The target was a bacterial DUF4426 domain-containing protein.

Target sequence: MNTSRILCFLFLCMYSKVTPAAQYLDHGEHRIHYTTFSSMIIPPDVAKAHNIVRSEQRVILNLSVLKLDQSIPVLISGHVTNLLNQRFKLTFNEVVESDALYYLAHHQALEHDTLRYDILVKLTTDEAVPIKFLRRYD

Starting nanobody, numbered sequentially along the chain rather than by an antibody scheme: QVQLQESGGGLVQAGGSLRLSCAASGSLSSNNIMGWYRQAPGKEREFVAAISTLGRTDYADSVKGRFTISRDNAKNTVYLQMNSLKPEDTAVYYCAVLDDDNPDGPYWGQGTQVTVSS

The predicted pose of the binder on its target:
Amino acid sequence: MNTSRILCFLFLCMYSKVTPAAQYLDHGEHRIHYTTFSSMIIPPDVAKAHNIVRSEQRVILNLSVLKLDQSIPVLISGHVTNLLNQRFKLTFNEVVESDALYYLAHHQALEHDTLRYDILVKLTTDEAVPIKFLRRYD
Amino acid sequence: QVQLQESGGGLVQAGGSLRLSCAASGSLSSNNIMGWYRQAPGKEREFVAAISTLGRTDYADSVKGRFTISRDNAKNTVYLQMNSLKPEDTAVYYCAVLDDDNPDGPYWGQGTQVTVSS
Repeated sequence: MNTSRILCFLFLCMYSKVTPAAQYLDHGEHRIHYTTFSSMIIPPDVAKAHNIVRSEQRVILNLSVLKLDQSIPVLISGHVTNLLNQRFKLTFNEVVESDALYYLAHHQALEHDTLRYDILVKLTTDEAVPIKFLRRYD
Repeated sequence: QVQLQESGGGLVQAGGSLRLSCAASGSLSSNNIMGWYRQAPGKEREFVAAISTLGRTDYADSVKGRFTISRDNAKNTVYLQMNSLKPEDTAVYYCAVLDDDNPDGPYWGQGTQVTVSS
């Protein structure tokens, strides 16, 4: 299975309508999808292509921005903060797969930690949209 | 610091075409967005088009189908091909670059005037 088909699969799962507790935020005509998943789900050749070390403590953060159901380019920045108030900068890399555009970042999550995500999405309209959420790692 | 230089503006009759260019000098992050914005007299600056380093684009509804944005990554240059121009396209067109390394927002060019006569 080649890298493009694997990343397309991950992208389709993010856009699935069968996710009733969908992780998205609407801002005007834009919908910002965001999700986290284990780096172990990513095939080794895809992880190598994106400089991601696959491990049970490495988490992938995936974001995409839709305008009228089409993914568009955005600028994304942010950080995660653990229970000890240690702050880790998130670096997002653009991924293009056929007609899909999404952004991947990765970070460490240790057992029994709670991470606060603070993400800023700058739209091409020059509007900045904050996204904040928590994830527990028990 | 990034500096932007626009060119290609001018006066054109309705239905005509123009091609804008904008060259960026300085260091850009690998994940940047180059784009075009415009400001007509008495109006707020509005988004026109944007393109990522991997070639993904976004357009304002008012220009979709008539304008095409492109970029040359080796030259750090963005282009805007404007076809089927209308008098309402008359504005100062600004080149912009969105870059993580600038916390104060986009880098902006000085603008180039586009005037479409009826």

Nothing was measured in a laboratory: every structure and outcome below is a computational prediction.

## Mutant 1: S52->Y

In the starting design, which was the current lead, CDR2 residue S52 formed a hydrogen bond with target E94. In terms of predicted binding, S52->Y was a large step backward. The mutant could not be placed reliably on the target. Tyrosine retains a hydroxyl but carries it on a bulky ring, which probably could not fit where serine had.

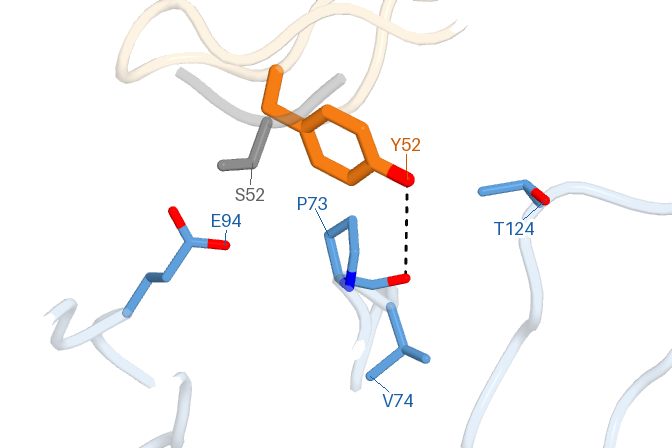
The S52->Y site near target P73, V74, E94 and T124, with the old side chain gray, the new one orange and target residues blue. Each close-up shows one of several predicted models, with close polar atoms joined by dashes; the discussion ignores those that don't recur across predictions.

## Mutant 2: R56->V

R56, in CDR2, lay against target V96, D99 and L101 and hydrogen-bonded to the backbone of that aspartate. Under the R56->V variant, interaction with the target was predicted to be favoured, and this mutant became the current lead. Valine gave up target D99 but kept V96 and L101. A compact hydrocarbon probably suited these nonpolar partners better than a long, flexible, charged side chain.

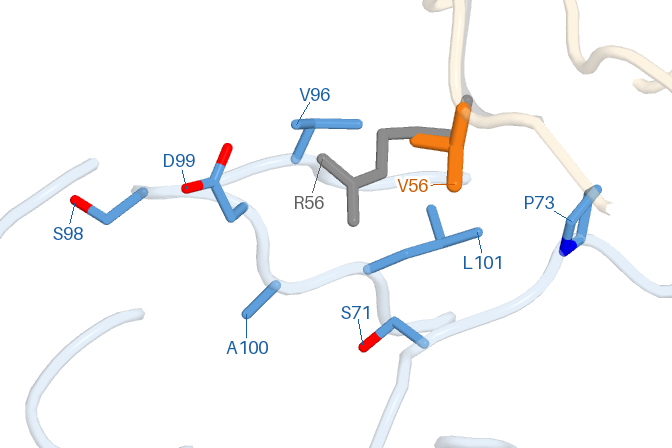
The R56->V site with target P73, V96, D99 and L101.

## Mutant 3: I33->L

I33, in CDR1, rested on target loop residues P73 and V74. Given I33->L, modelled binding rose, and the edit joined V56 in the current lead. Leucine touched the same pair, but contacts appeared elsewhere: the backbone of binder L54 hydrogen-bonded to target E94, binder D58 reached target P73, and binder L98 reached target L75. Moving the side chain's branch one carbon outward may have let the surrounding surfaces settle together.

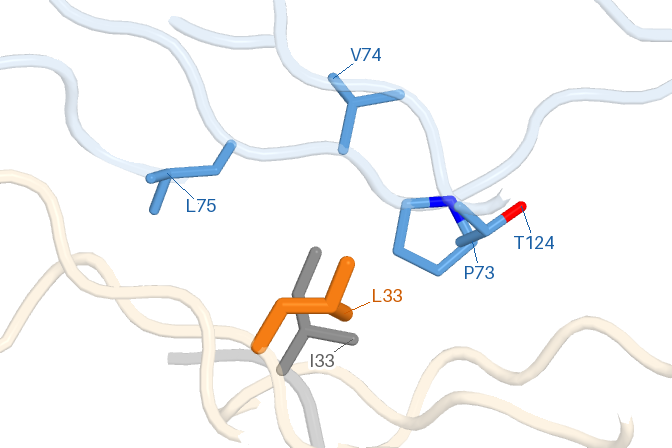
The I33->L site with target P73, V74, L75 and T124.

## Mutant 4: L54->S

L54, in CDR2, touched target strand residues E94 and V96 and bonded to E94 through its backbone. The L54->S change seemed to do nothing to predicted binding, so the current lead stood. Serine lost target V96 but preserved the backbone bond and added its own hydrogen bond to E94. The polar gain may have offset the nonpolar loss.

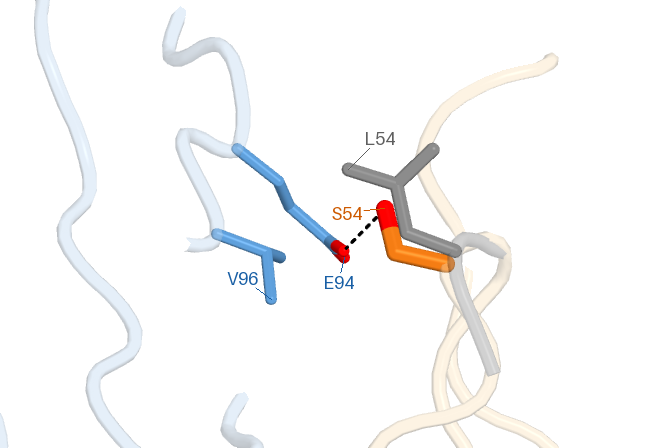
The L54->S site with target E94 and V96.

## Mutant 5: D101->S

D101, in CDR3, formed a salt bridge with target K89. Given D101->S, the model expected essentially unaltered binding, and the edit was not kept. Serine made no lasting contact, and binder L98 also lost touch with target K122. The salt bridge apparently contributed little, as is common when water competes for the charges.

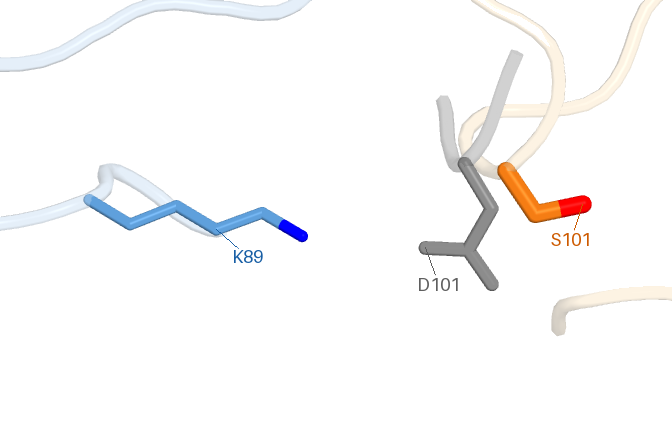
The D101->S site with target K89.

## Mutant 6: V56->L

Binder V56 sat against target V96 and L101. The predicted consequence of V56->L was greatly weakened binding, and valine stayed. Leucine reached the same partners, and binder D100 gained contact with target L75, but binder L54 lost both its backbone bond to target E94 and its contact with V96. The longer side chain probably nudged CDR2 off the target strand. Alongside the arginine result, this suggested that compactness mattered here, and that hydrophobicity alone was insufficient.

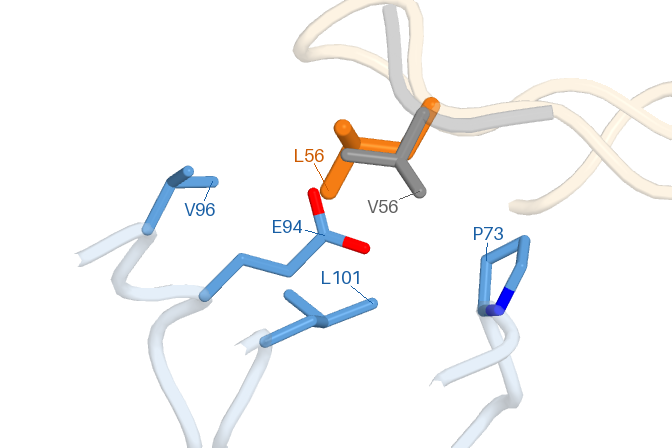
The V56->L site with target P73, E94, V96 and L101.

## Mutant 7: D58->V

D58, in CDR2, paired its charge with target K67 and lay against target I72 and P73. In terms of predicted binding, D58->V was a step backward from the current lead and was discarded. Valine maintained both nonpolar contacts, and binder V56 now touched target P73, but the salt bridge was gone. The extra packing apparently could not replace a carboxylate facing the lysine.

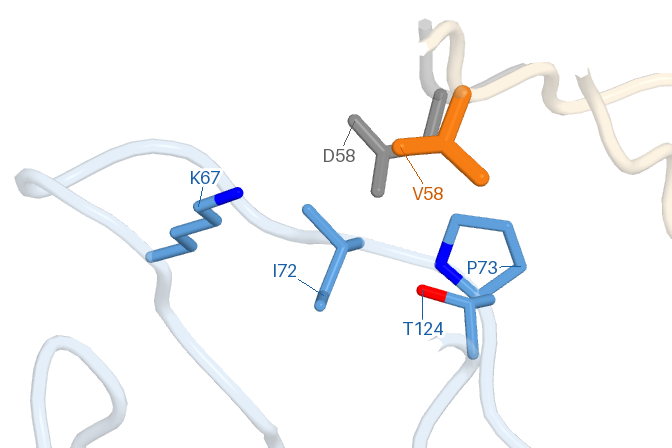
The D58->V site with target K67, I72, P73 and T124.

## Mutant 8: G105->W

G105, in CDR3, only grazed target K122. Under the G105->W variant, the computed interaction was effectively unaffected, and glycine was retained. Even tryptophan merely brushed target K122 and D126. Its ring probably found no pocket to fill, so the added bulk neither obstructed the interface nor extended it usefully.

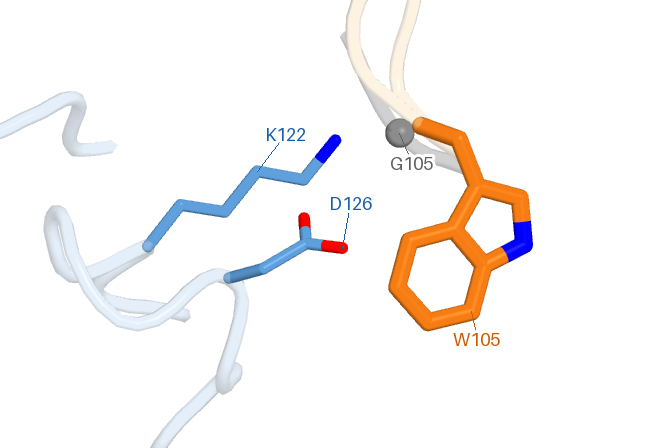
The G105->W site with target K122 and D126.

## Mutant 9: L54->F

Binder L54 still contacted target E94 and V96, with its backbone bonded to E94. Given L54->F, predicted binding dropped sharply, and leucine stayed. Phenylalanine touched target E94 but lost V96 and the backbone bond, while the bridge from binder D101 to target K89 also disappeared. Serine had given up V96 without penalty, so the likelier cause was a rigid ring displacing the CDR2 backbone from E94.

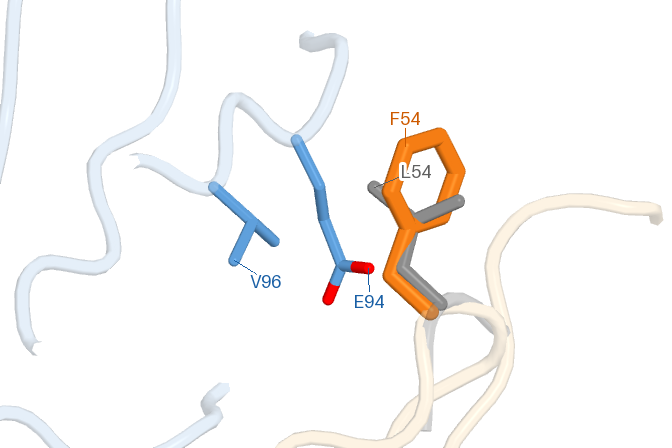
The L54->F site with target E94 and V96.

## Mutant 10: L33->S

Binder L33 covered target P73 and V74. The L33->S change seemed to hurt predicted binding severely and was not adopted. No dependable binding arrangement emerged. Unlike leucine or isoleucine, a small polar serine offers these residues little hydrocarbon surface, and the substitution probably removed a central hydrophobic anchor.

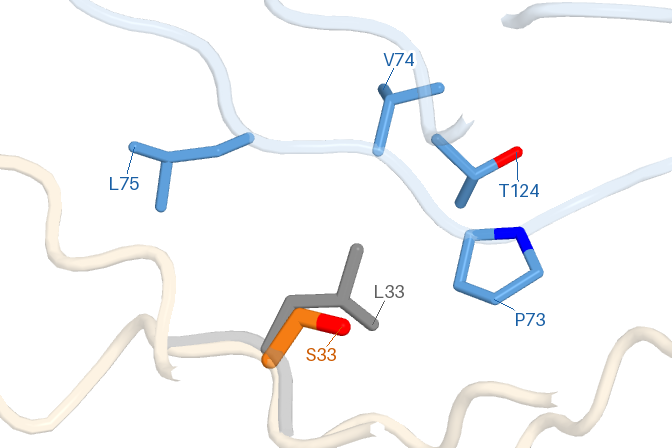
The L33->S mutant laid onto the earlier design's pose, with target P73, V74, L75 and T124.

## Mutant 11: Y59->S

Y59, in CDR2, made only marginal contact with target K67 in the current lead. Given Y59->S, the model expected much the same binding, and tyrosine remained. Serine was just as peripheral to the lysine. The aromatic ring therefore appeared to contribute little to recognition, in contrast to the neighbouring carboxylate of binder D58.

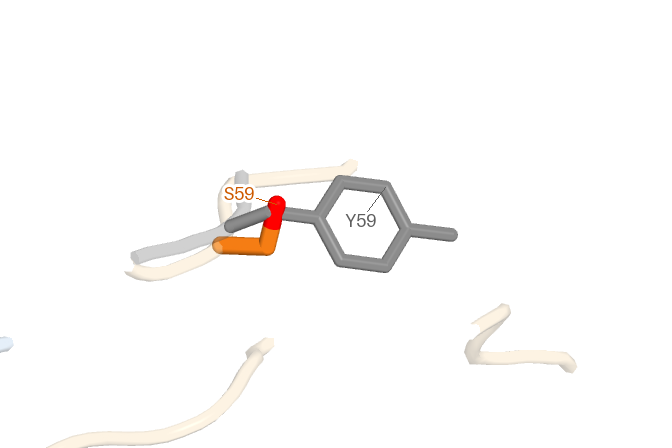
The L-to-C order aside, this view shows the Y59->S site, with no target residue near enough to draw.

## Mutant 12: L98->Y

L98, in CDR3, lay against target L75 and K122. The predicted consequence of L98->Y was strengthened binding, and the mutant, also carrying L33 and V56, became the current lead. Tyrosine kept both contacts and added a hydrogen bond to target D126, while the backbone of binder G105 bonded to target K122. Tyrosine probably suited this mixed surface because its ring could meet leucine and the lysine's hydrocarbon stem while its hydroxyl reached the aspartate.

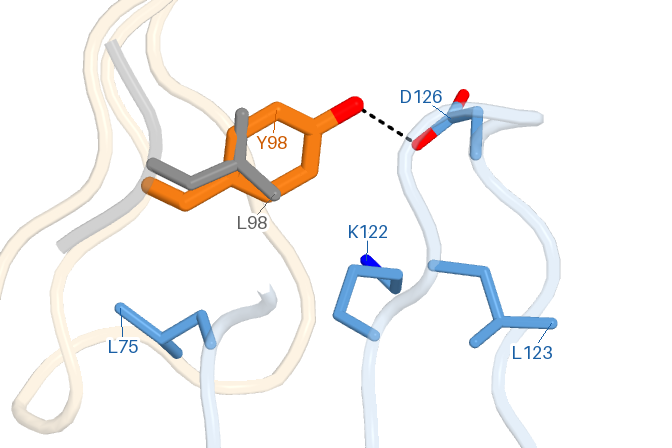
The L98->Y site with target L75, K122, L123 and D126.

## Mutant 13: D104->N

D104, in CDR3, was only just in touch with target K122. In terms of predicted binding, D104->N was neither a gain nor a loss relative to the current lead, which was retained. Asparagine had the same faint contact. Removing the charge while conserving the shape suggested that the aspartate had gained little from the nearby lysine.

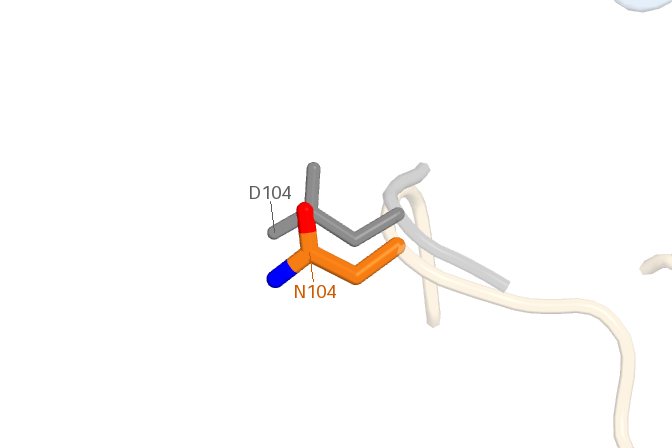
The D104->N site, with no target residue close enough to be shown.

## Mutant 14: L33->I

Binder L33 rested on target P73 and V74, and this edit restored the original residue alongside V56 and Y98. Under the L33->I variant, interaction was predicted to be disfavoured, so leucine stayed. Isoleucine touched both residues plus target L75, and the backbone of binder P103 bonded to target K122. However, binder D58 lost its contact with target P73 and a hydrogen bond to target T124, and binder D101 lost its bridge to target K89. As in the earlier comparison, leucine seemed to seat the surrounding interface better.

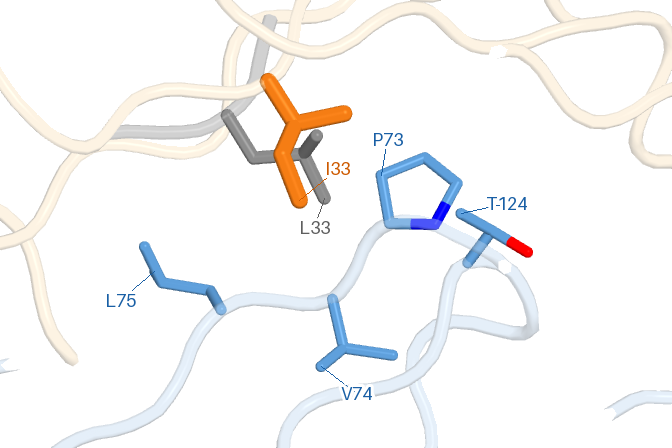
The L33->I site with target P73, V74, L75 and T124.

## Mutant 15: D100->Y

In the current lead, CDR3 residue D100 formed a salt bridge with target K89. Given D100->Y, modelled binding stayed level, and the edit was not carried forward. The nanobody shifted, with tyrosine touching target I76 and Y103 and hydrogen-bonding to Y103 and the V74 backbone. Binder N31, Y98 and D101 found new hydrogen bonds, but binder T53 lost its bond to target E94, and binder Y98 left target K122 and D126. One set of interactions had apparently been traded for another of similar worth.

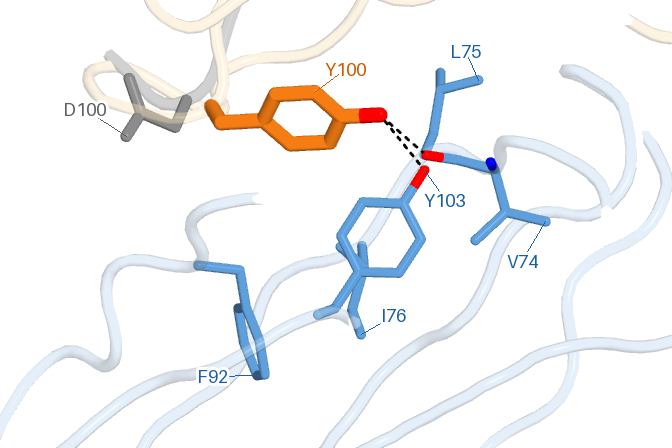
The D100->Y site, with the old binder laid onto the new pose beside target V74, L75, I76, F92 and Y103.

## Mutant 16: D58->M

Binder D58 now bridged to target K67, touched I72 and P73, and hydrogen-bonded to T124. The D58->M change seemed to hurt predicted binding greatly, and aspartate was kept. The model found no trustworthy placement for this mutant. Methionine, like valine, could not supply the carboxylate's polar interactions, and its greater length may also have crowded the target loop.

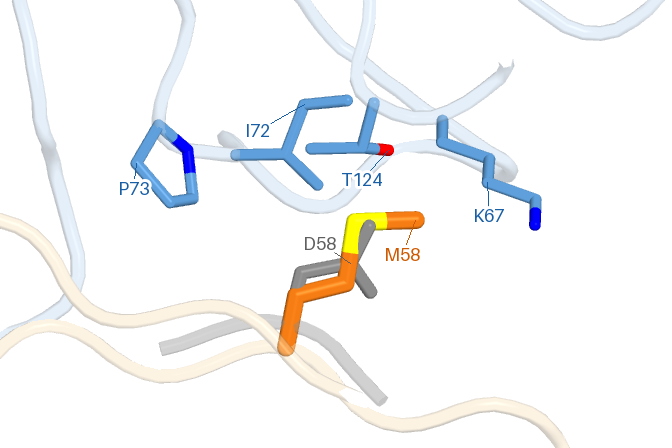
The D58->M site with target K67, I72, P73 and T124.

## Mutant 17: D101->V

Binder D101 remained paired with target K89. Given D101->V, the model expected binding that was about unaltered, and the current lead stood. Valine held no persistent contact with the target. Both a polar and a nonpolar replacement had now been tolerated, supporting the inference that this salt bridge was dispensable.

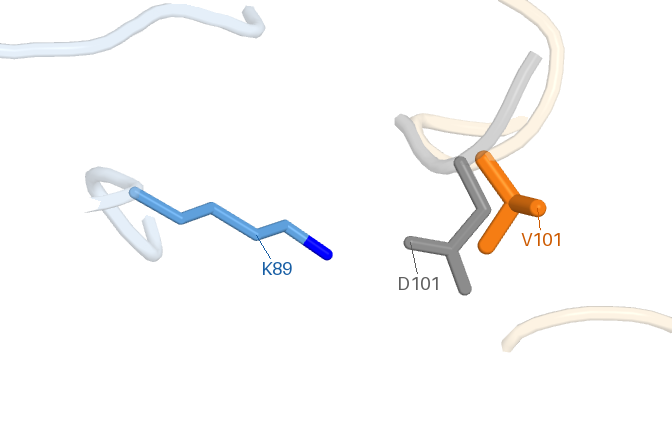
The D101->V site with target K89.

## What the predictions favoured

The best design was mutant 12, combining I33->L + R56->V + L98->Y, with a confidently modelled interface and far better predicted binding than the start.

Final sequence: QVQLQESGGGLVQAGGSLRLSCAASGSLSSNNLMGWYRQAPGKEREFVAAISTLGVTDYADSVKGRFTISRDNAKNTVYLQMNSLKPEDTAVYYCAVYDDDNPDGPYWGQGTQVTVSS

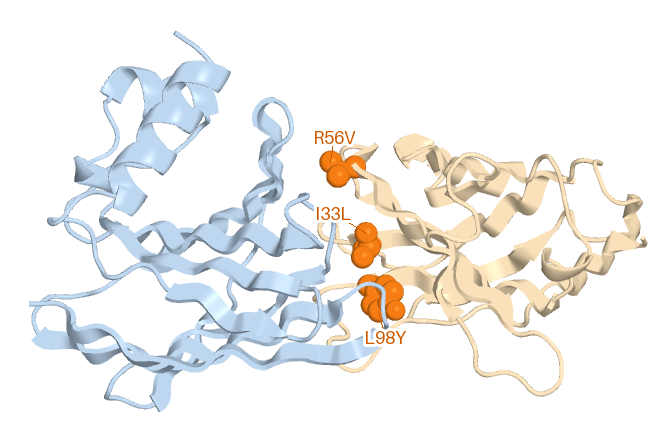
The final complex, with the target pale blue, the binder pale orange and the side chains changed by I33->L + R56->V + L98->Y as orange spheres.

The predictions favoured closely fitted hydrophobic contacts supported by well-placed polar groups. Binder position 33 preferred leucine against target P73 and V74. Position 56 preferred compact valine, which ended up against target P73 and L101. Position 98 benefited from tyrosine, spanning target L75, K122 and D126. Position 58 needed aspartate, among the residues tried, facing target K67 and T124.

Beside target E94, the predictions favoured a small serine at binder position 52 and either leucine or serine at 54, both of which preserved the backbone hydrogen bond. Binder framework residues Y37 and F47 lay against target T124, though their importance was untested. Binder positions 59, 100, 101, 104 and 105 tolerated the edits tried without a predicted gain.

The changes to avoid in the binder, according to the predictions, were aromatic bulk at 52 or 54, a longer side chain at 56, serine or isoleucine at 33, and a hydrophobic replacement for the carboxylate at 58.